Biochemist: The target is a bacterial lactoylglutathione lyase: MIHHVSVGTNDVDRARAFYDPLMALLGYRNVRDYPHSLDYGVTDVVFCVETPVNGERASAGNGVHICFEAADRETVREFYRLALKLGGTDEGAPGTRPNYDAHYYGAFVRDPDGNKIEAVTFVAK

The starting design is a 63-residue minibinder: RVRFSEPFRRIVDALKEAMGDEPELRPTFPNLEDEDGNFARYELELTKDPDTGEYRLKATRLN

Modelled complex:
């Protein structure tokens, strides 16, 4: 079981504007207040966004994405719609993908730093 | 009543930016803190007056 995941950013304030409302939509909060990182969770931190420790520019890994659980299909649709308004880019509209799983309903976007993210539910509406 | 904290203000400011020219956003948040320190599900209705440009925020508890 993964404890937490971290992705990089080159602009923490821009990432905060993108992730604060999206993480809130999924039920998370920024549970710490550090100047160079965002730390989302309910009690423990489970998802971080931060500038690289080595001082080099952050980049997205090709073929990497982070998938978040959503409560229902409407949350997946809201996640996608809001992410695009917040400066994300489209990587796959909300929908079923039968070749994945019969109950799959998910959407994909990239954040402003190019990190690919997904929201998914397996719960029928 | 939702607690008007710094984190909440940042969410609202980001929503204002996301609205662009749209007159309204109405997202649902499952886990916002109220003034008593409890967490509940809220619908945030953010509207922009087309004549004055003023924003109005209404938070409605759903559970």
């Amino acid at each position: 079981m993964i404890h937490h995941v971290s992705v990089g950013t080159n602009d923490v304030d821009r990432a905060r504007a993108f992730y604060d409302p999206l993480m809130a939509l999924l039920g998370y909060r920024n549970v710490r207040d550090y100047p160079h990182s965002l730390d989302y969770g309910v009690t423990d931190v489970v998802f971080c966004v931060e500038t690289p420790v080595n001082g080099e520019r952050a980049s997205a890994g090709n073929g990497v994405h982070i998938c978040f659980e959503a409560a229902d299909r409407e949350t997946v649709r809201e996640f996608y719609r809001l992410a695009l308004k917040l400066g994300g880019t489209d990587e796959g509209a909300p929908g079923t993908r039968p070749n994945y799983d019969a109950h799959y309903y998910g959407a994909f976007v990239r954040d402003p730093d190019g990190n690919k993210i997904e929201a998914v539910t397996f719960v029928a509406k | 009543r939702v607690r008007f904290s710094e984190p909440f203000r940042r969410i609202v400011d980001a929503l204002k930016e996301a609205m662009g020219d749209e007159p309204e956003l109405r997202p649902t948040f499952p886990n916002l803190e109220d003034e008593d320190g409890n967490f509940a599900r809220y619908e945030l209705e953010l509207t922009k007056d087309p004549d004055t440009g003023e924003y109005r925020l209404k938070a409605t508890r759903l559970n």

How does it sit?

Structural biologist: All structures and binding effects here are computed, with no experimental test. The binder's first helix lies against the target's helical residues Asp20, Pro21, Leu82 and Lys85. Its first strand and the following loop run past the target's Ala24, Leu25 and Gly27.

Biochemist: What do A14I and P27L do together? The binder's helical Ala14 rests on the target's Ala17 and Pro21, while Pro27, in the first strand, grazes target Leu25 and Glu78.

Structural biologist: They are predicted to boost binding, and this candidate becomes the current lead. Ile14 keeps alanine's partners, and Leu27 settles against target Leu25, Glu78 and Leu82. Fuller nonpolar packing probably helps, though neither edit can take sole credit.

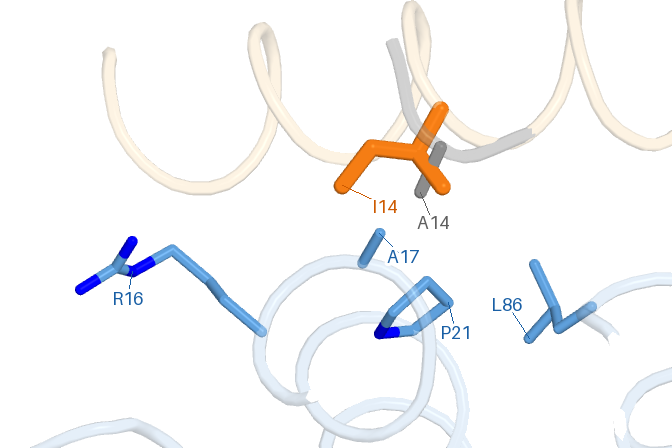
A14I is shown near target Arg16, Ala17, Pro21 and Leu86, with the old side chain gray, the new one orange and target residues blue. In every panel, a dashed line is a polar contact in that particular model; a bond that most other predictions lack is treated as absent in the text.

Biochemist: And R26K? The binder's Arg26, in the first strand, makes a backbone hydrogen bond with target Arg81.

Structural biologist: Predicted binding is essentially unchanged, so the current lead stays. Lys26 only brushes target Glu78, suggesting that arginine is not essential here.

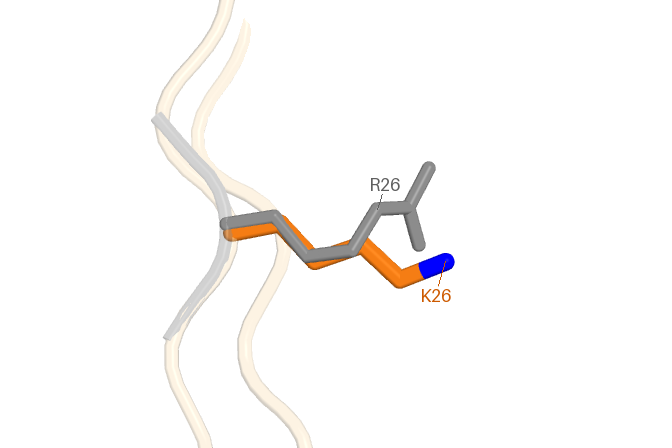
R26K is shown with no target residue near enough to draw.

Biochemist: What about L25I with L27V? In that strand, binder Leu25 lies against target Lys85, and Leu27 against target Leu25, Glu78 and Leu82.

Structural biologist: Predicted binding is much weaker. Ile25 still meets Lys85, but Val27 hardly reaches leucine's partners. Binder Leu15 also loses target Leu82, and binder Asn31 loses its hydrogen bond to target Gly27. Valine may be too short, although isoleucine could contribute.

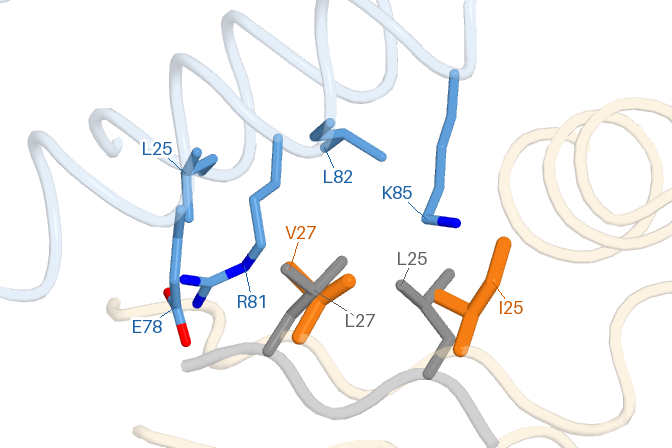
L25I and L27V appear with target Leu25, Glu78, Arg81, Leu82 and Lys85.

Biochemist: The binder's Phe8, in the first helix, has no lasting contact with the target. How does F8V fare?

Structural biologist: It ranks higher and joins the current lead. Val8 has no stable target partner either, so the contacts leave the gain unexplained.

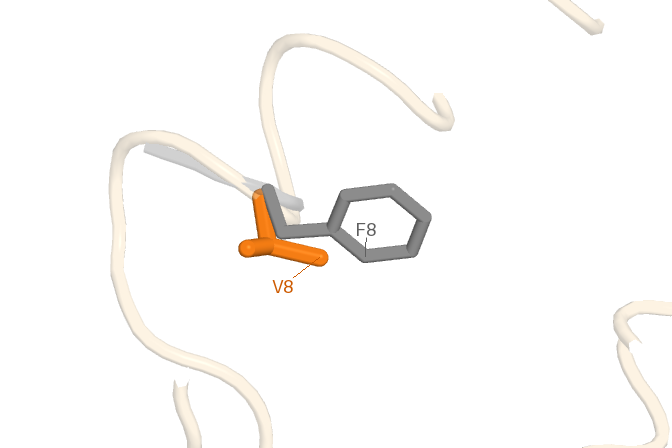
F8V is shown without any target residue close enough to include.

Biochemist: Consider E22D and E43R. The binder's loop residue Glu22 forms a salt bridge with target Lys85, while Glu43, in the fourth strand, has no steady target partner.

Structural biologist: Predicted binding is improved, and both edits enter the current lead. Asp22 keeps the salt bridge, Arg43 forms one with target Glu78, and binder Ala18 gains contact with Lys85. The new charge pairing is a plausible cause, but is not isolated.

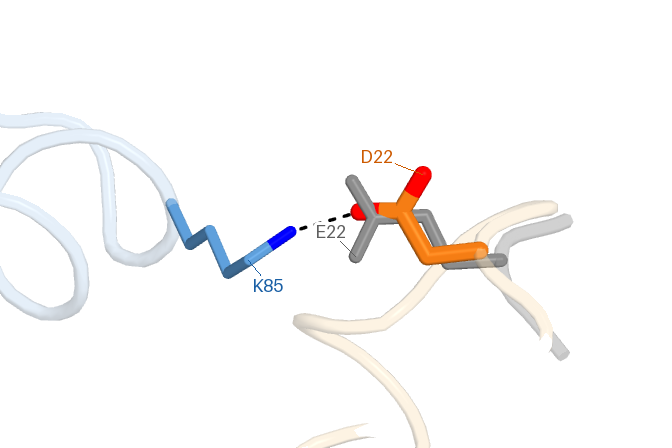
E22D is drawn beside target Lys85.

Biochemist: What happens with T28V and F29L in the binder's first strand? Thr28 has a backbone hydrogen bond with target Glu78, and Phe29 covers target Ala24 and Leu25.

Structural biologist: The pair is predicted to diminish binding. Leu29 keeps both partners, but Val28 lacks the hydrogen bond and just skims target Leu25. Binder Leu27 loses target Leu25 and Glu78, while binder Leu15 trades target Leu82 for Pro21. The strand seems less well seated.

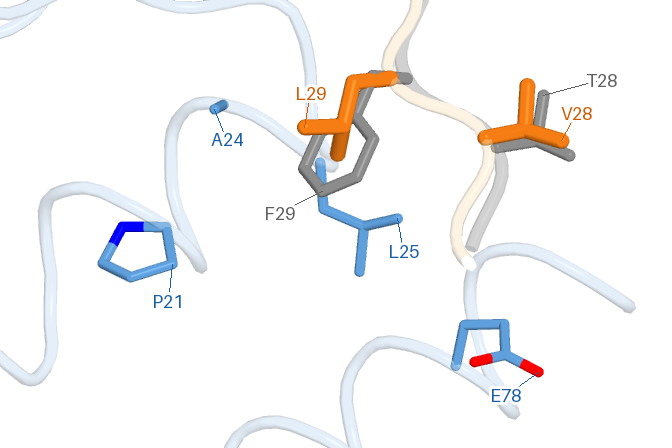
T28V and F29L appear with target Pro21, Ala24, Leu25 and Glu78.

Biochemist: How about I14S with F39Y? Binder Ile14 sits on target Ala17 and Pro21, and Phe39, in the third strand, leans on target Arg29.

Structural biologist: That candidate ranks lower. Tyr39 adds a hydrogen bond to Arg29 and binder Ala18 reaches target Leu86, but Ser14 makes only glancing contacts. Lost nonpolar packing may outweigh those additions.

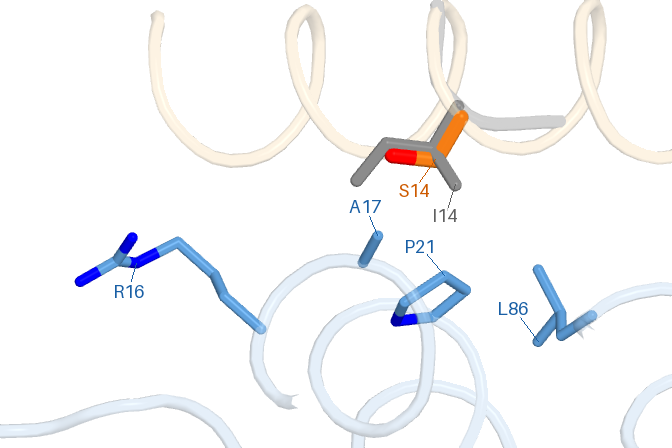
I14S is shown among target Arg16, Ala17, Pro21 and Leu86.

Biochemist: And I11F with L27T? The binder's helical Ile11 contacts target Asp20 and Pro21, while Leu27 meets target Leu25, Glu78 and Leu82.

Structural biologist: They are predicted to be very harmful, and no reliable bound arrangement emerges. Phenylalanine might crowd the helix contact, or small, polar threonine might leave leucine's patch uncovered.

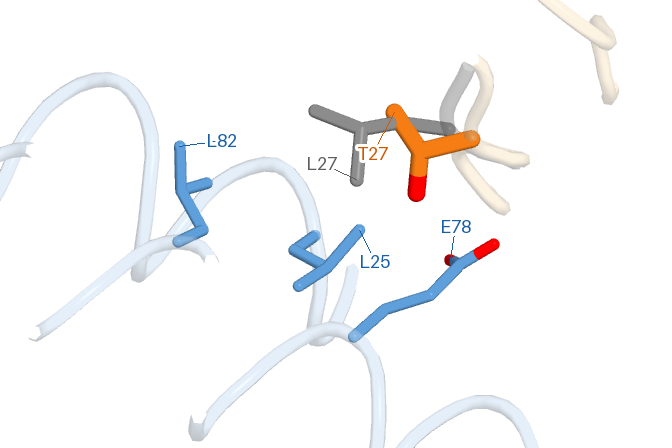
L27T, overlaid on the earlier pose, appears with target Leu25, Glu78 and Leu82.

Biochemist: Binder Leu15, on the helix, nestles against target Leu82. What does L15I do?

Structural biologist: It is predicted to be harmless, without displacing the current lead. Ile15 contacts target Pro21 as well as Leu82, and binder Asp22 and Leu25 pick up target Arg81. A similarly sized hydrophobe apparently serves, and extra contacts need not bring a gain.

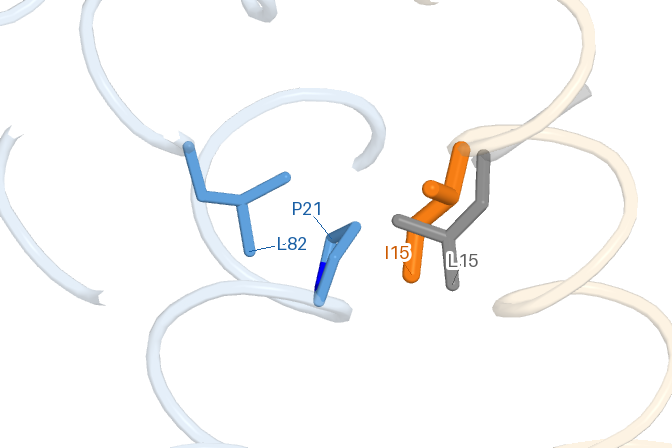
L15I is drawn with target Pro21 and Leu82.

Biochemist: What of N31K and L32Q? The binder's loop residue Asn31 lies against target Gly27 and hydrogen-bonds to its backbone. Leu32, in the second strand, grazes target Ala24.

Structural biologist: Predicted binding is sharply reduced, and the binder's placement becomes uncertain. Lysine may be unable to reproduce asparagine's short-reach hydrogen bond, but losing the hydrophobic leucine could also matter.

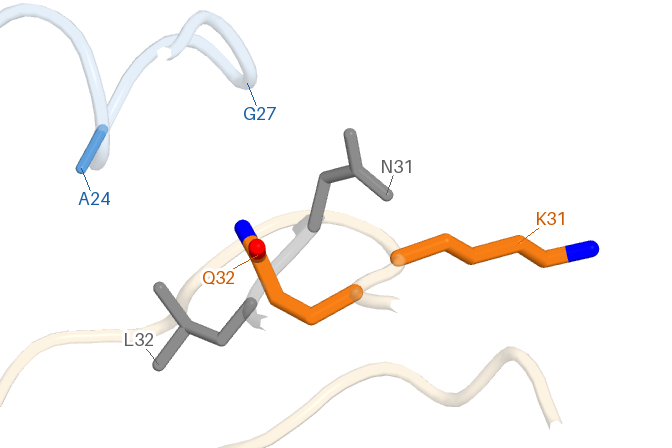
N31K and L32Q, superimposed on the earlier pose, appear with target Ala24 and Gly27.

Biochemist: Then L32D alone, given that binder Leu32 only skims target Ala24?

Structural biologist: It ranks far lower, with no dependable pose. Such a light contact hardly explains that. Leucine may support the binder's own fold, or polar groups may be poorly accommodated here; either would fit the glutamine candidate too.

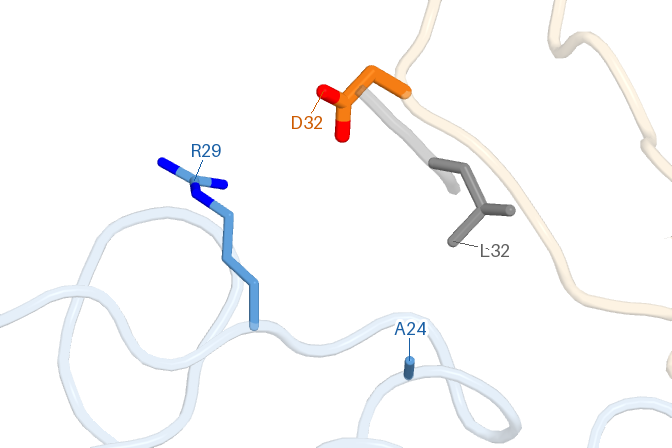
L32D is laid onto the earlier pose near target Ala24 and Arg29.

Biochemist: Take A18L with L27K. The binder's helical Ala18 touches target Lys85, and Leu27 lies on target Leu25, Glu78 and Leu82.

Structural biologist: These are predicted to diminish binding greatly. Leu18 reaches target Lys85 and Leu86, and Lys27 forms a salt bridge with Glu78 while keeping Leu82. However, binder Leu15, Leu25 and Thr28 lose their respective links to target Leu82, Lys85 and Glu78. Either added bulk or added charge could be unsettling the fit.

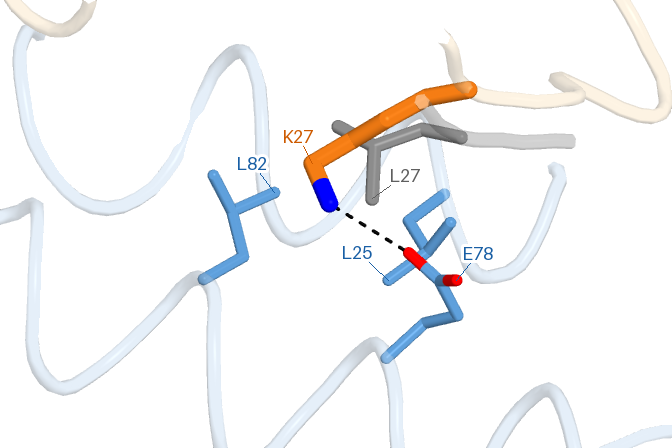
L27K is shown against target Leu25, Glu78 and Leu82.

Biochemist: What comes of L15E and L25F? Binder Leu15 rests on target Leu82, and binder Leu25 on target Lys85.

Structural biologist: Predicted binding is far weaker, and the binder shifts. Glu15 pairs with target Arg81 but sits near the like-charged Glu78, which Phe25 now contacts. Binder Ile14 leaves target Ala17 and Pro21 for Leu82. A charge probably suits position 15 poorly, though the larger ring may also drive the move.

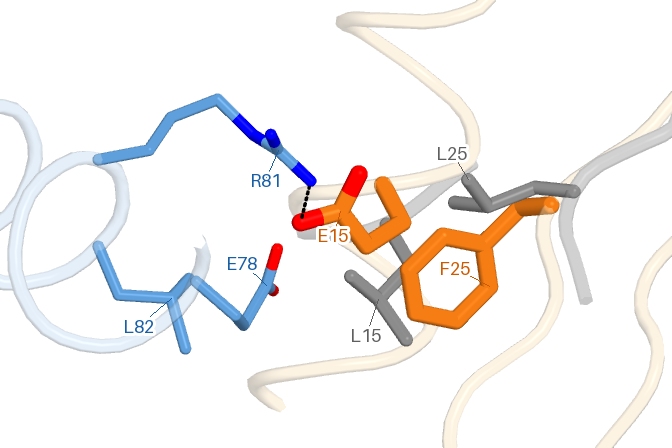
L15E and L25F appear with target Glu78, Arg81 and Leu82, with the old binder laid onto the new pose.

Biochemist: And I14T with D22F? Binder Ile14 covers target Ala17 and Pro21, and Asp22 makes the salt bridge to target Lys85.

Structural biologist: This candidate ranks much lower. Thr14 keeps both partners and binder Ala18 gains target Leu86, but Phe22 can only lie against Lys85. The missing charge pair and a more polar position 14 are both plausible costs.

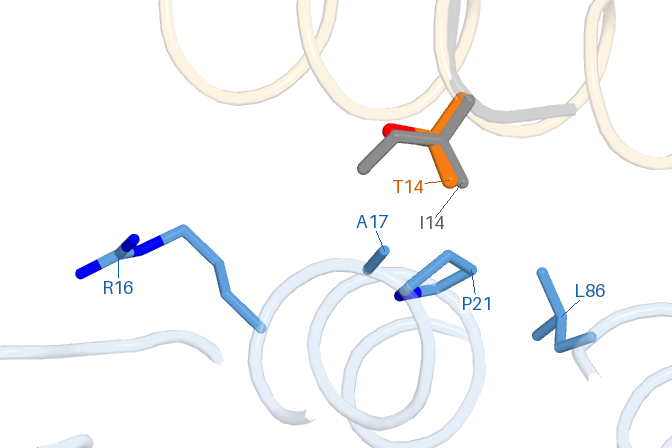
I14T is drawn with target Arg16, Ala17, Pro21 and Leu86.

Biochemist: How do L15Q and P30E fare? Binder Leu15 contacts target Leu82, and the loop's Pro30 sits against target Leu25 and Gly27.

Structural biologist: Predicted binding is severely reduced, with no trustworthy placement. Both edits put polar groups at nonpolar contacts, and removing proline may loosen the loop, but their effects cannot be separated.

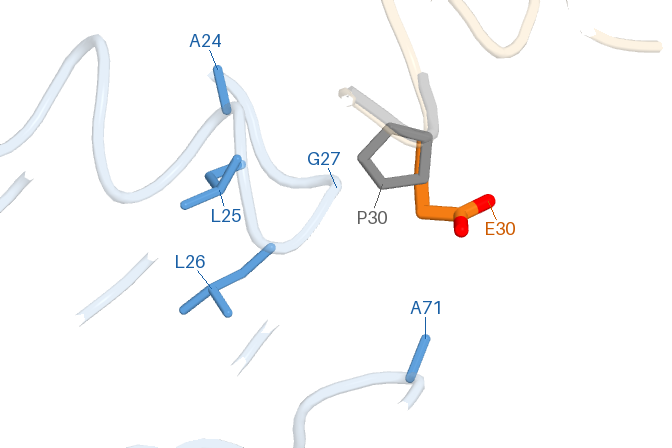
P30E, overlaid on the earlier pose, appears with target Ala24, Leu25, Leu26, Gly27 and Ala71.

Biochemist: What about F29L by itself, where the binder's ring spans target Ala24 and Leu25?

Structural biologist: It is predicted to be harmful. Leu29 retains only target Leu25, and binder Leu15, Leu27 and Thr28 lose their respective links to target Leu82, Leu25 and Glu78. The ring probably helps seat its neighbors, and its removal could account for the earlier decline alongside T28V.

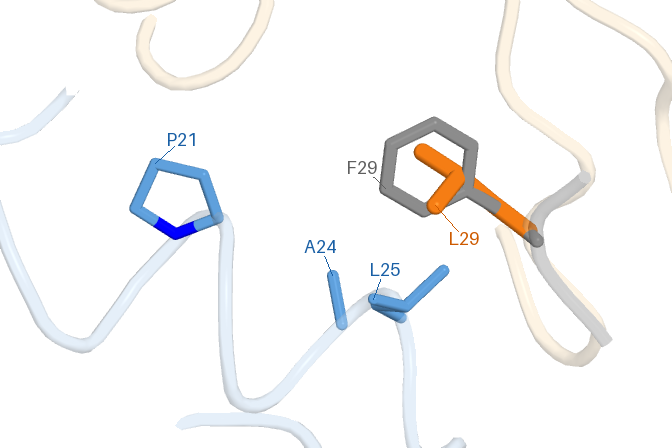
F29L is shown beside target Pro21, Ala24 and Leu25.

Biochemist: And V8A with F39Y? Binder Val8 has no steady target contact, while Phe39 rests on target Arg29.

Structural biologist: Predicted binding is weaker. Ala8 has no steady partner either, and Tyr39 stays on Arg29, this time without a hydrogen bond. The contacts offer no explanation. Both tyrosine candidates rank lower, but each carries another edit.

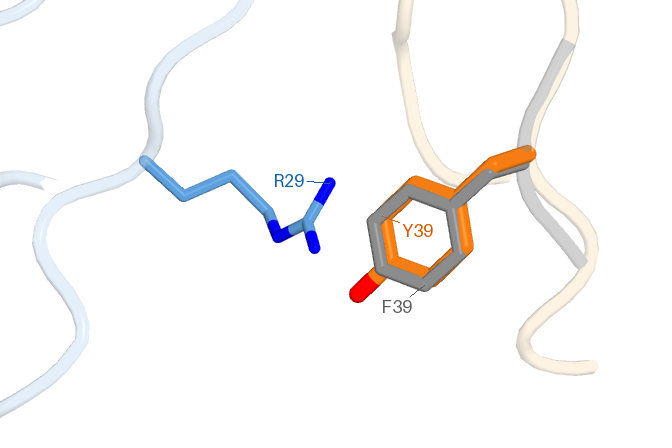
F39Y is drawn next to target Arg29.

Biochemist: What does F39R do to that contact between binder Phe39 and target Arg29?

Structural biologist: It ranks about level with the current lead, which is retained. Arg39 still lies against Arg29 despite their like charges. Arginines can stack their flat ends, which may stand in for the ring.

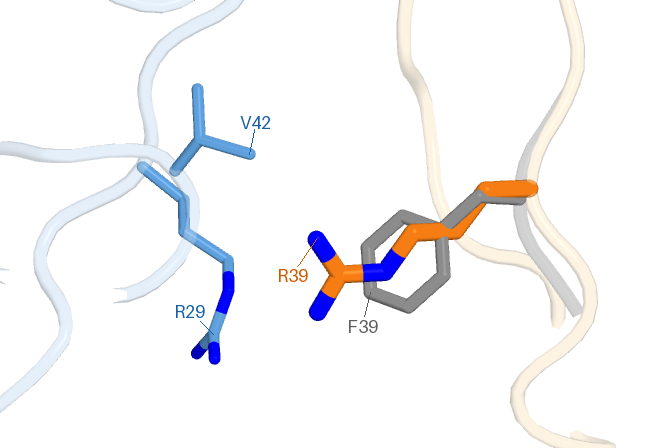
F39R appears with target Arg29 and Val42.

Biochemist: What about I14M and D22W? Binder Ile14 sits on target Ala17 and Pro21, and Asp22 pairs with target Lys85.

Structural biologist: Predicted binding is much weaker, and the binder adopts a different pose. Met14 contacts target Asp20 and Pro21, while Trp22 spreads over target Arg81, Leu82 and Lys85. As with phenylalanine, aromatic bulk may be a poor exchange for the salt bridge, though methionine could share the blame.

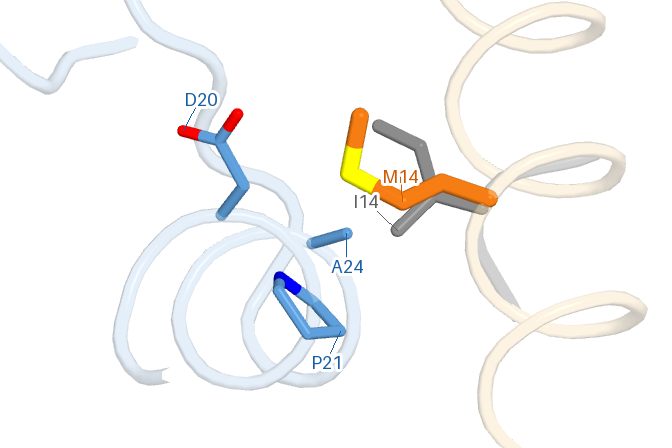
I14M is shown with target Asp20, Pro21 and Ala24, with the old binder laid onto the new pose.

Biochemist: Which design comes out best overall?

Structural biologist: The one carrying F8V, A14I, E22D, P27L and E43R, which ranks far higher than the start and has a confidently predicted interface: RVRFSEPVRRIVDILKEAMGDDPELRLTFPNLEDEDGNFARYRLELTKDPDTGEYRLKATRLN

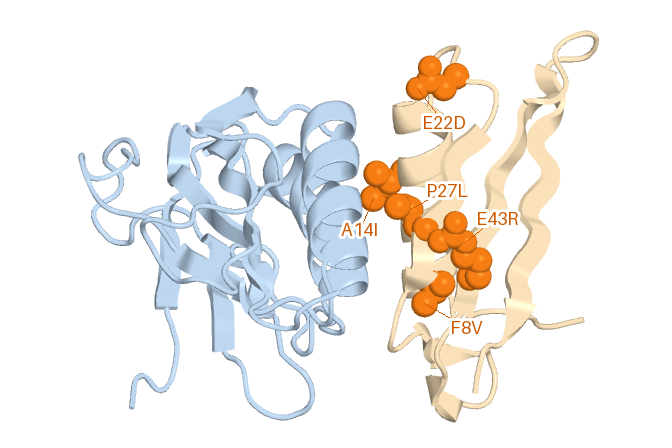
The final complex shows the target in pale blue, the binder in pale orange and side chains that differ from the start as orange spheres.

Biochemist: So what does this target want from a binder?

Structural biologist: The predictions favor a nonpolar center. On the binder's helix, that means isoleucines at 11 and 14 over target Pro21, and leucine or isoleucine at 15 against target Leu82. On the strand, it means Leu27 reaching target Leu25 and Leu82, with Phe29 covering target Ala24 and Leu25.

Around that center, the favored design places binder Ala18, Leu25 and an acidic residue 22 at target Lys85, Thr28 and Arg43 at target Glu78, and Pro30 and Asn31 at target Gly27. Binder Val8 and Leu32 are worth keeping despite little direct contact, while position 26 accepts lysine and 39 accepts arginine.

The predictions argue most directly against leucine at binder position 29 and aspartate at 32. Paired edits also caution against polar residues at 14, 15 or 27, a shorter side chain at 27, and aromatics at 22.